Researcher: The binder covers a helical surface, mixing hydrophobic and charged side chains, on a Zn ribbon-containing RNA-binding protein from Bacteroidota.

The target sequence is: MFKKSNEQTMKEAIDLLLETYRIKDKYNEVNIVQSWADIMGPMVANRTSEIFIRNKKLFVRLDSAALRHELTRAKEKIVEVVNDKAGTKVIEEVVFL

The starting binder, a nanobody, is: EVQLVESGGGLVQPGGSLTLSCAASGSPIILYDMAWYRQAPGKKRELVAGITTPGSTKYMDSVKGRFTISRDNAKNSVYLQMNSLRAEDTAVYYCAAIRRTRSSPPITYWGQGTLVTVSS

Predicted structure:
């Protein structure tokens, strides 16, 4: 019966760990994007034309300059609300396009 | 800017329960910390319960364990569940939306109030 080398077993464990984090991160990102209206309410969601997460930044395009101005002043609170909803730190920053 | 309309007040017997609602319009409540205040005749308006944008809550001592504040961003609304009501809870209850910034004093927006009477 063959036995995997310690190097091959360690590599397999590291690869599995990295893939688990990647899948978990992607799941959290998709969940936040899909839940945007529940998180922020319809007034924000109805004015959002583009939303995605990249490199722990939440990118949001709003079609209302007044709403964008107001939400820019609340960036820190938005980060807290999003991460609370996700149950983990999914984003570090909000960027308005 | 934000407009607040309270509802759900009324007459209730001691030990009863009541749910107050605060419907916000004109601005999304995610921009505000929200609170319920009350004012009994001849007394100062006092904070009953507060809830921050992320959902952290605080309560005055006399209502802890009996009242629960909550917010629902999807309905743009805030609620106060009041259980085990006492005569001392009789007051006009006001919803408040508080905009806090580092560089200026907080701005508070008030509703018109809803009367809660606890009486036999």
């Amino acid at each position: 019966m063959f036995k995997k080398s310690n190097e091959q077993t360690m590599k397999e464990a590291i690869d599995l760990l990295l893939e688990t984090y990647r899948i978990k991160d992607k799941y959290n990102e998709v969940n936040i994007v899909q839940s945007w209206a529940d998180i922020m309410g319809p007034m924000v969601a109805n004015r959002t034309s583009e939303i995605f997460i990249r490199n722990k930044k939440l990118f949001v395009r709003l079609d209302s300059a007044a709403l964008r101005h107001e939400l820019t002043r609340a960036k820190e609170k938005i980060v807290e609300v999003v991460n609370d909803k996700a149950g983990t730190k999914v984003i570090e920053e909000v960027v308005f396009l | 800017e934000v407009q607040l309309v309270e509802s759900g007040g009324g007459l209730v017997q001691p030990g009863g329960s009541l749910t107050l609602s605060c419907a916000a319009s004109g601005s999304p409540i995610i921009l505000y910390d929200m609170a319920w205040y009350r004012q009994a005749p001849g007394k100062k308006r006092e904070l009953v319960a507060g809830i921050t944008t992320p959902g952290s809550t605080k309560y005055m001592d006399s209502v802890k364990g009996r009242f629960t504040i909550s917010r629902d961003n999807a309905k743009n609304s805030v609620y106060l569940q009041m259980n085990s009501l006492r005569a001392e809870d009789t007051a006009v209850y006001y919803c408040a939306a508080i905009r806090r910034t580092r560089s200026s004093p907080p701005i508070t927006y008030w509703g018109q109030g809803t009367l809660v009477t606890v009486s036999s």

How do they meet?

Modeller: All structures and outcomes here are computed predictions, with no binding measured. Numbering is sequential along each chain and follows no antibody scheme.

In the binder's CDR1 loop, Pro28 rests on target Met43 and Val44, Ile30 on Met40 and Val81, and Leu31 on Glu70 and Leu71, while Asp33 pairs with target Lys77. In CDR2, Thr53 and Pro54 lie against target Lys77 and Glu80, respectively. In CDR3, Arg99 pairs with target Glu70, close to target Arg73.

Researcher: With that as the working design, what does changing the binder's proline 28 to isoleucine do?

Modeller: It is expected to hurt. Proline sits against target Met43 and Val44, whereas the isoleucine design cannot be placed reliably. Both residues are nonpolar, so proline's ring shape or its restraint on the backbone may matter.

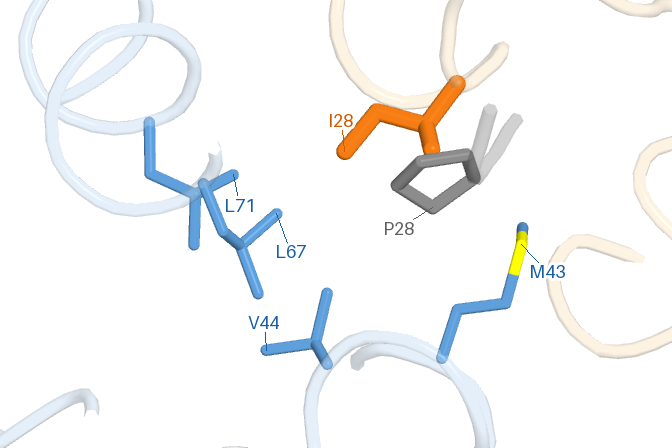
Proline 28 to isoleucine near target Met43 and Val44, with the old side chain gray, the new one orange and target residues blue. Each close-up shows one of several predicted models, with close polar atoms joined by dashes; only those that persist from model to model count as bonds in the text.

Researcher: What about proline 28 to tyrosine, isoleucine 30 to phenylalanine and threonine 53 to phenylalanine together?

Modeller: That design underperforms in silico. The original residues touch the target's methionine and valine patch and Lys77, and their replacements have no dependable arrangement. Three aromatic rings may crowd the interface, but none can be blamed individually.

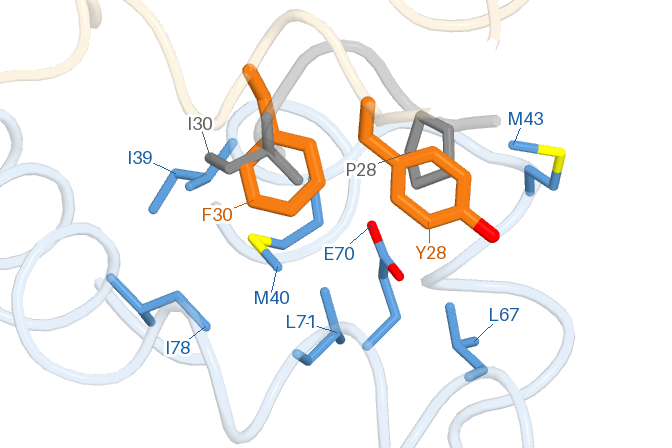
Proline 28 to tyrosine and isoleucine 30 to phenylalanine, near target Met40, Met43 and Leu71.

Researcher: And threonine 53 to arginine alone?

Modeller: The modelled interaction gets weaker. Threonine lies against target Lys77, so arginine could bring two positive charges together. That is an inference, since the new geometry is uncertain.

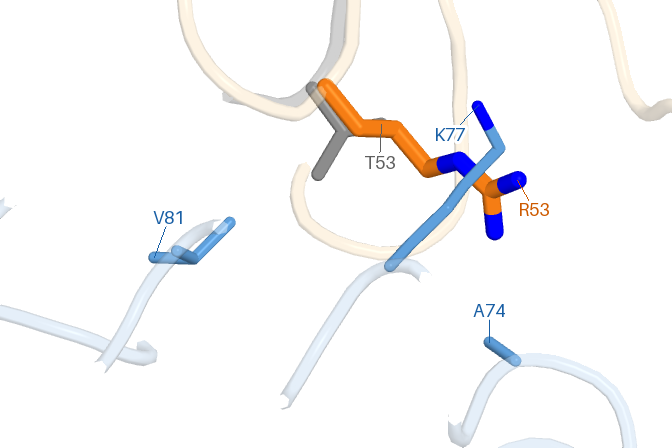
Threonine 53 to arginine, overlaid on the earlier pose near target Lys77.

Researcher: How does arginine 99 to alanine fare?

Modeller: It is predicted to diminish binding. Arginine forms a salt bridge with target Glu70, despite the like charge of target Arg73 nearby. The alanine design has no clear placement, and a methyl group probably offers too little in exchange for that bridge.

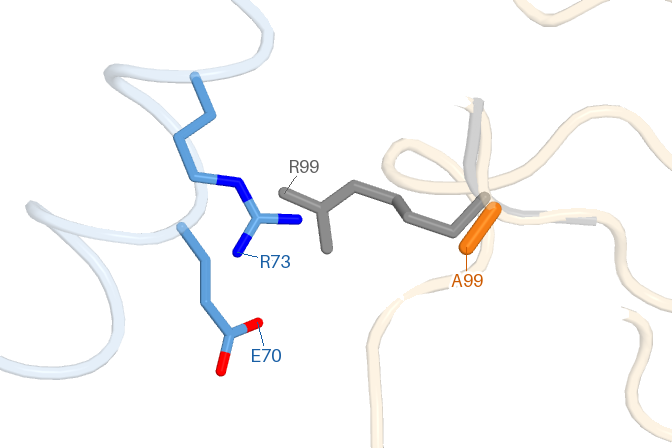
Arginine 99 to alanine, beside target Glu70 and Arg73.

Researcher: What happens with proline 28 to glycine?

Modeller: This underperforms in silico. Glycine has no side chain to lay against target Met43 and Val44, and may loosen the loop. Where the binder would then sit is unresolved.

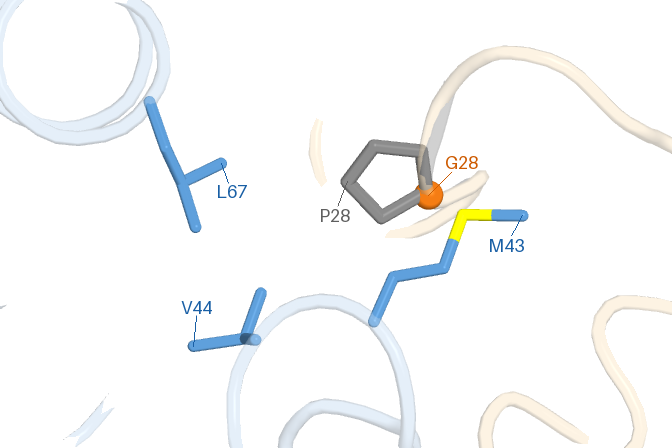
Proline 28 to glycine, overlaid on the earlier pose near target Met43 and Val44.

Researcher: Suppose the changes are serine 27 to aspartate, leucine 31 to glutamate and proline 54 to serine?

Modeller: Together they are expected to hurt. Ser27 only grazes target Met43, Leu31 meets target Glu70 and Leu71, and Pro54 meets target Glu80. No new contacts can be trusted. Negative charge near Glu70 is a plausible cost, though the three effects are inseparable.

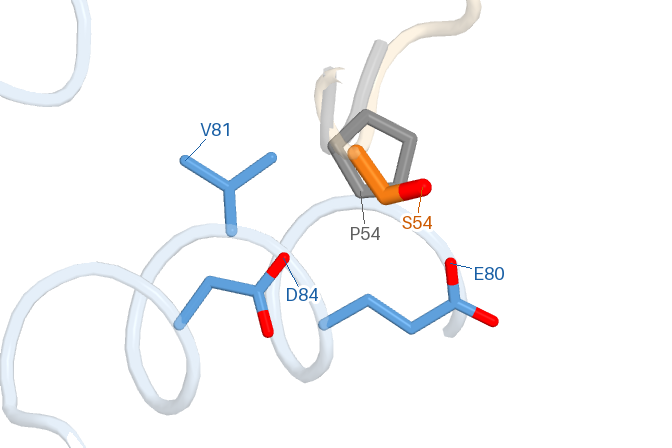
Proline 54 to serine, overlaid on the earlier pose near target Glu80, Val81 and Asp84.

Researcher: And serine 27 to arginine, leucine 31 to isoleucine and proline 54 to alanine?

Modeller: The modelled interaction weakens. A long, charged residue replaces the serine near target Met43, while the side chains against target Leu71 and Glu80 change shape. Without a reliable complex, the contacts do not reveal which matters.

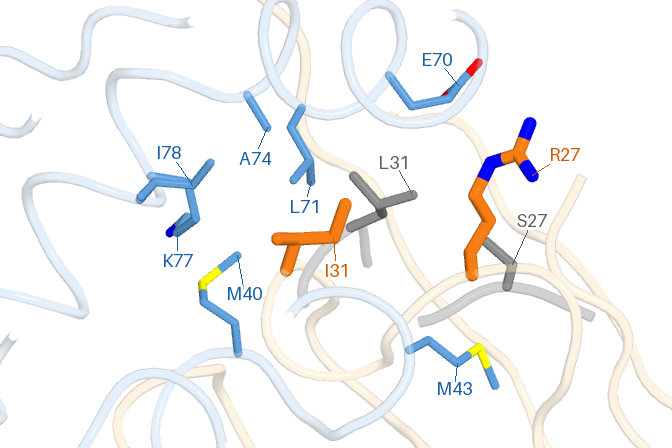
Serine 27 to arginine and leucine 31 to isoleucine, near target Met43, Glu70 and Leu71.

Researcher: What does proline 28 to alanine give?

Modeller: Binding is predicted to diminish. Alanine is small and nonpolar, yet gives no convincing fit where proline meets target Met43 and Val44. Small size alone seems insufficient.

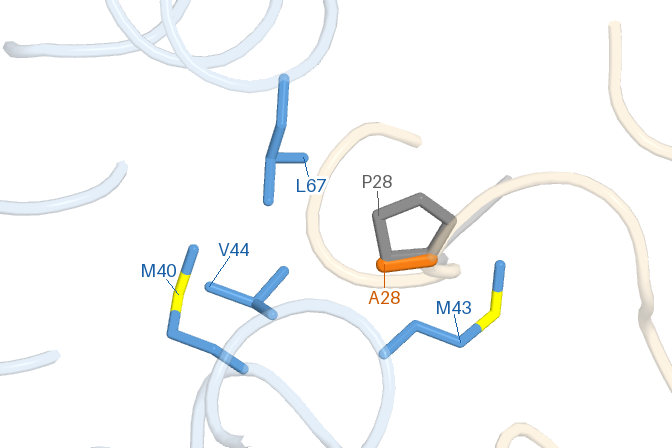
Proline 28 to alanine, near target Met40, Met43 and Val44.

Researcher: How about leucine 31 to asparagine?

Modeller: That change is expected to hurt. Leucine presses against target Glu70 and Leu71, while asparagine's contacts remain uncertain. Burying its amide without hydrogen-bond partners would be costly, which suggests this position prefers a hydrophobic side chain.

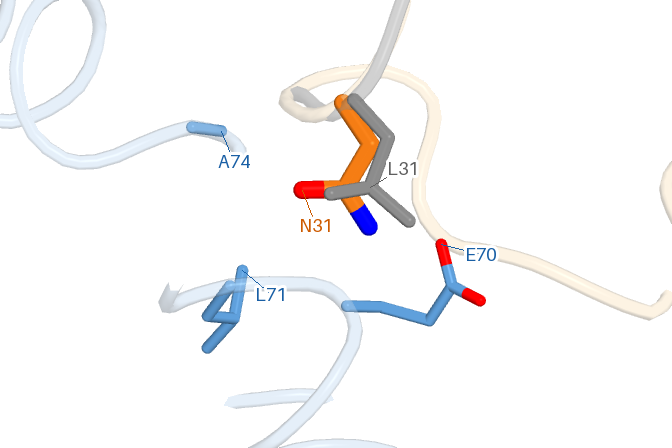
Leucine 31 to asparagine, overlaid on the earlier pose near target Glu70 and Leu71.

Researcher: What is the effect of aspartate 33 to tryptophan?

Modeller: The design underperforms in silico. It gives up the carboxylate that pairs with target Lys77, and no trustworthy placement emerges. Lost charge or added bulk could be responsible.

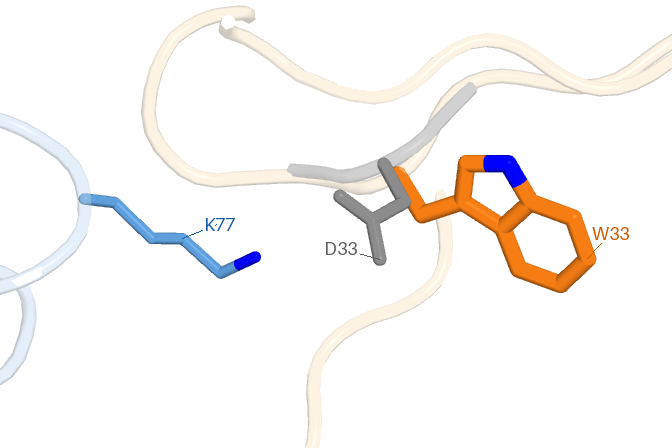
Aspartate 33 to tryptophan, overlaid on the earlier pose beside target Lys77.

Researcher: And aspartate 33 to tyrosine?

Modeller: Here the modelled interaction gets weaker too. Tyrosine can form hydrogen bonds but cannot reproduce the salt bridge to target Lys77, and its own contacts are unclear. Both aromatic replacements suggest that a small acid suits this position in the starting pose.

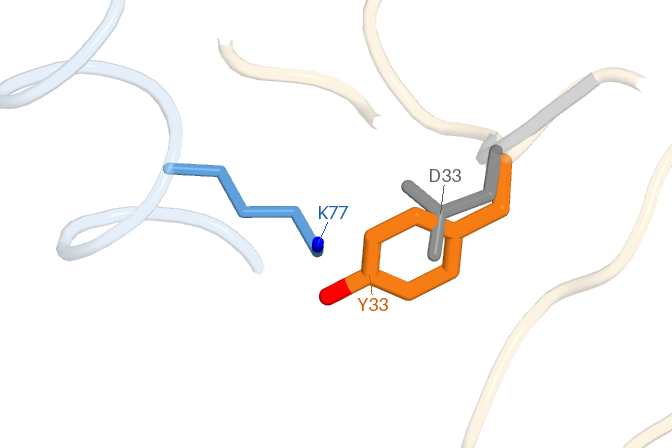
Aspartate 33 to tyrosine, overlaid on the earlier pose beside target Lys77.

Researcher: What about proline 28 to leucine?

Modeller: It is predicted to diminish binding. Leucine is chemically suited to target Met43 and Val44, but the binder finds no settled position. With isoleucine, glycine and alanine also falling short, proline's ring is probably what counts.

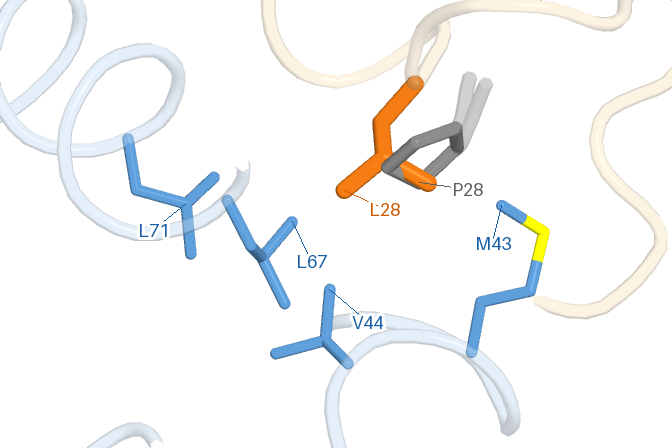
Proline 28 to leucine, near target Met43, Val44 and Leu71.

Researcher: How does proline 54 to arginine compare?

Modeller: It outperforms the start in silico and becomes the working design. Where proline rests on target Glu80, arginine forms a salt bridge with target Asp84, plausibly helped by its length as well as its charge.

The binder also shifts. Its Glu1 gains a backbone hydrogen bond to target Glu70, and its Ser27 both hydrogen-bonds to and lies against that glutamate. Meanwhile, Pro28 loses contact with target Met43, and Leu31 leaves target Glu70 and Leu71. The benefit may reflect this whole rearrangement.

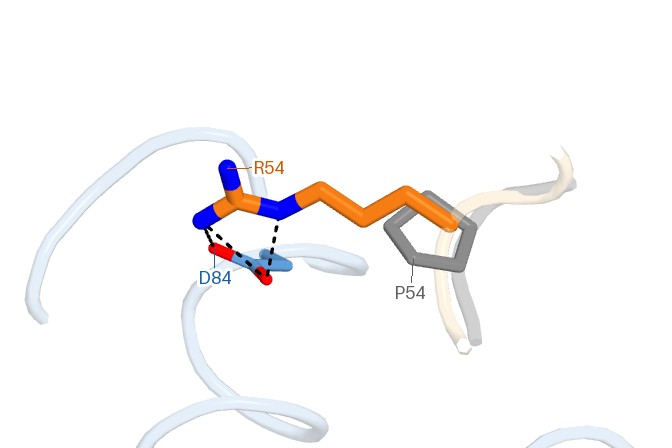
Proline 54 to arginine beside target Asp84, with the old binder overlaid on the new pose.

Researcher: From there, what does arginine 99 to phenylalanine do?

Modeller: It is predicted to boost binding, and joins Arg54 in the working design. In the shifted pose, Arg99 remains near target Arg73 but lacks its bridge to Glu70. Phenylalanine instead nestles against target Ala74 and Lys77. Binder Arg100 also gains a backbone hydrogen bond to Lys77, and binder Ser103 a hydrogen bond to target Glu76.

The likely gain is packing in place of repulsion. Alanine removes the charge too, but offers little surface, and it replaces an arginine that still has its salt bridge.

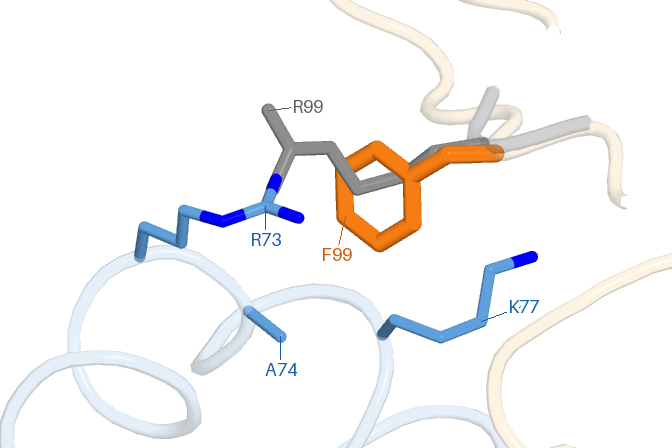
Arginine 99 to phenylalanine, near target Arg73, Ala74 and Lys77.

Researcher: What about isoleucine 30 to valine, arginine 102 to serine and isoleucine 107 to glutamate?

Modeller: The modelled interaction gets stronger, and all three enter the working design. Val30 keeps isoleucine's contacts with target Met40 and Val81. Ser102 trades arginine's salt bridges with target Glu76 and Glu80 for hydrogen bonding to Glu76, including through the backbone. Glu107 forms a salt bridge with target Arg73, where isoleucine has no consistent partner.

Elsewhere, binder Pro28 regains target Met43, Leu31 gains target Met40, and Phe99 exchanges target Lys77 for Arg73. The hydrogen bonds from binder Arg100 and Ser103 disappear. The new charge pair is an appealing explanation, but no design isolates it.

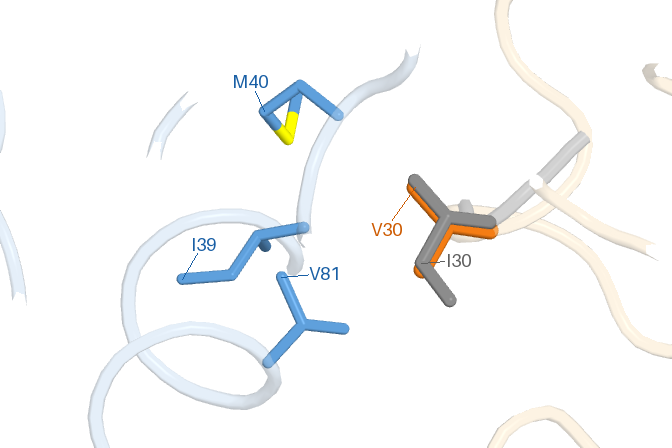
Isoleucine 30 to valine, near target Ile39, Met40 and Val81.

Researcher: And serine 27 to arginine, leucine 31 to aspartate and serine 102 to leucine?

Modeller: That combination is expected to hurt badly, so the working design stands. The serines hydrogen-bond to target Glu70 and Glu76, and Leu31 lies among target Met40, Lys77 and Ile78. The altered binder cannot be positioned with confidence. Charge in a largely hydrophobic site and the loss of both small hydroxyl side chains could each contribute.

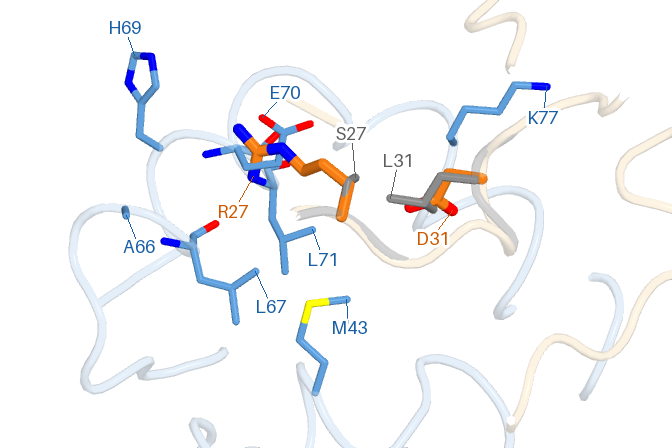
Serine 27 to arginine and leucine 31 to aspartate, overlaid on the earlier pose near target Glu70, Leu71 and Lys77.

Researcher: Which design is best overall?

Modeller: The one carrying Val30, Arg54, Phe99, Ser102 and Glu107, which far outperforms the start in silico and has a confidently predicted interface.

Its sequence is: EVQLVESGGGLVQPGGSLTLSCAASGSPIVLYDMAWYRQAPGKKRELVAGITTRGSTKYMDSVKGRFTISRDNAKNSVYLQMNSLRAEDTAVYYCAAIFRTSSSPPETYWGQGTLVTVSS

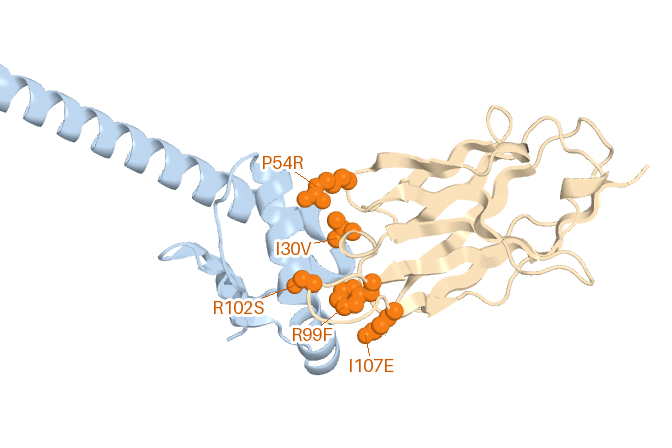
The whole final complex, with the target pale blue, the binder pale orange and side chains that differ from the start as orange spheres.

Researcher: What does this target want from a binder?

Modeller: The predictions favor a hydrophobic center with matched polar partners around it. In CDR1, that means proline at 28 against target Met43, Val44 and Leu71, valine or isoleucine at 30 against Met40 and Val81, and leucine at 31 against Met40, Lys77 and Ile78. In CDR3, phenylalanine at 99 covers target Arg73 and Ala74.

Around these, they favor a positive Arg54 for target Asp84, a negative Glu107 for target Arg73, and small hydrogen-bonding residues at 27 and 102 for target Glu70 and Glu76. The evidence for 27, 30, 102 and 107 comes only from combined changes. Binder Glu1 and Tyr32 add hydrogen bonds to target Glu70, as Tyr109 does to target Arg73.

The predictions argue against replacing the binder's Pro28, making position 31 polar or acidic, putting large aromatics at 33, or placing an unpaired positive charge beside target Arg73 or Lys77.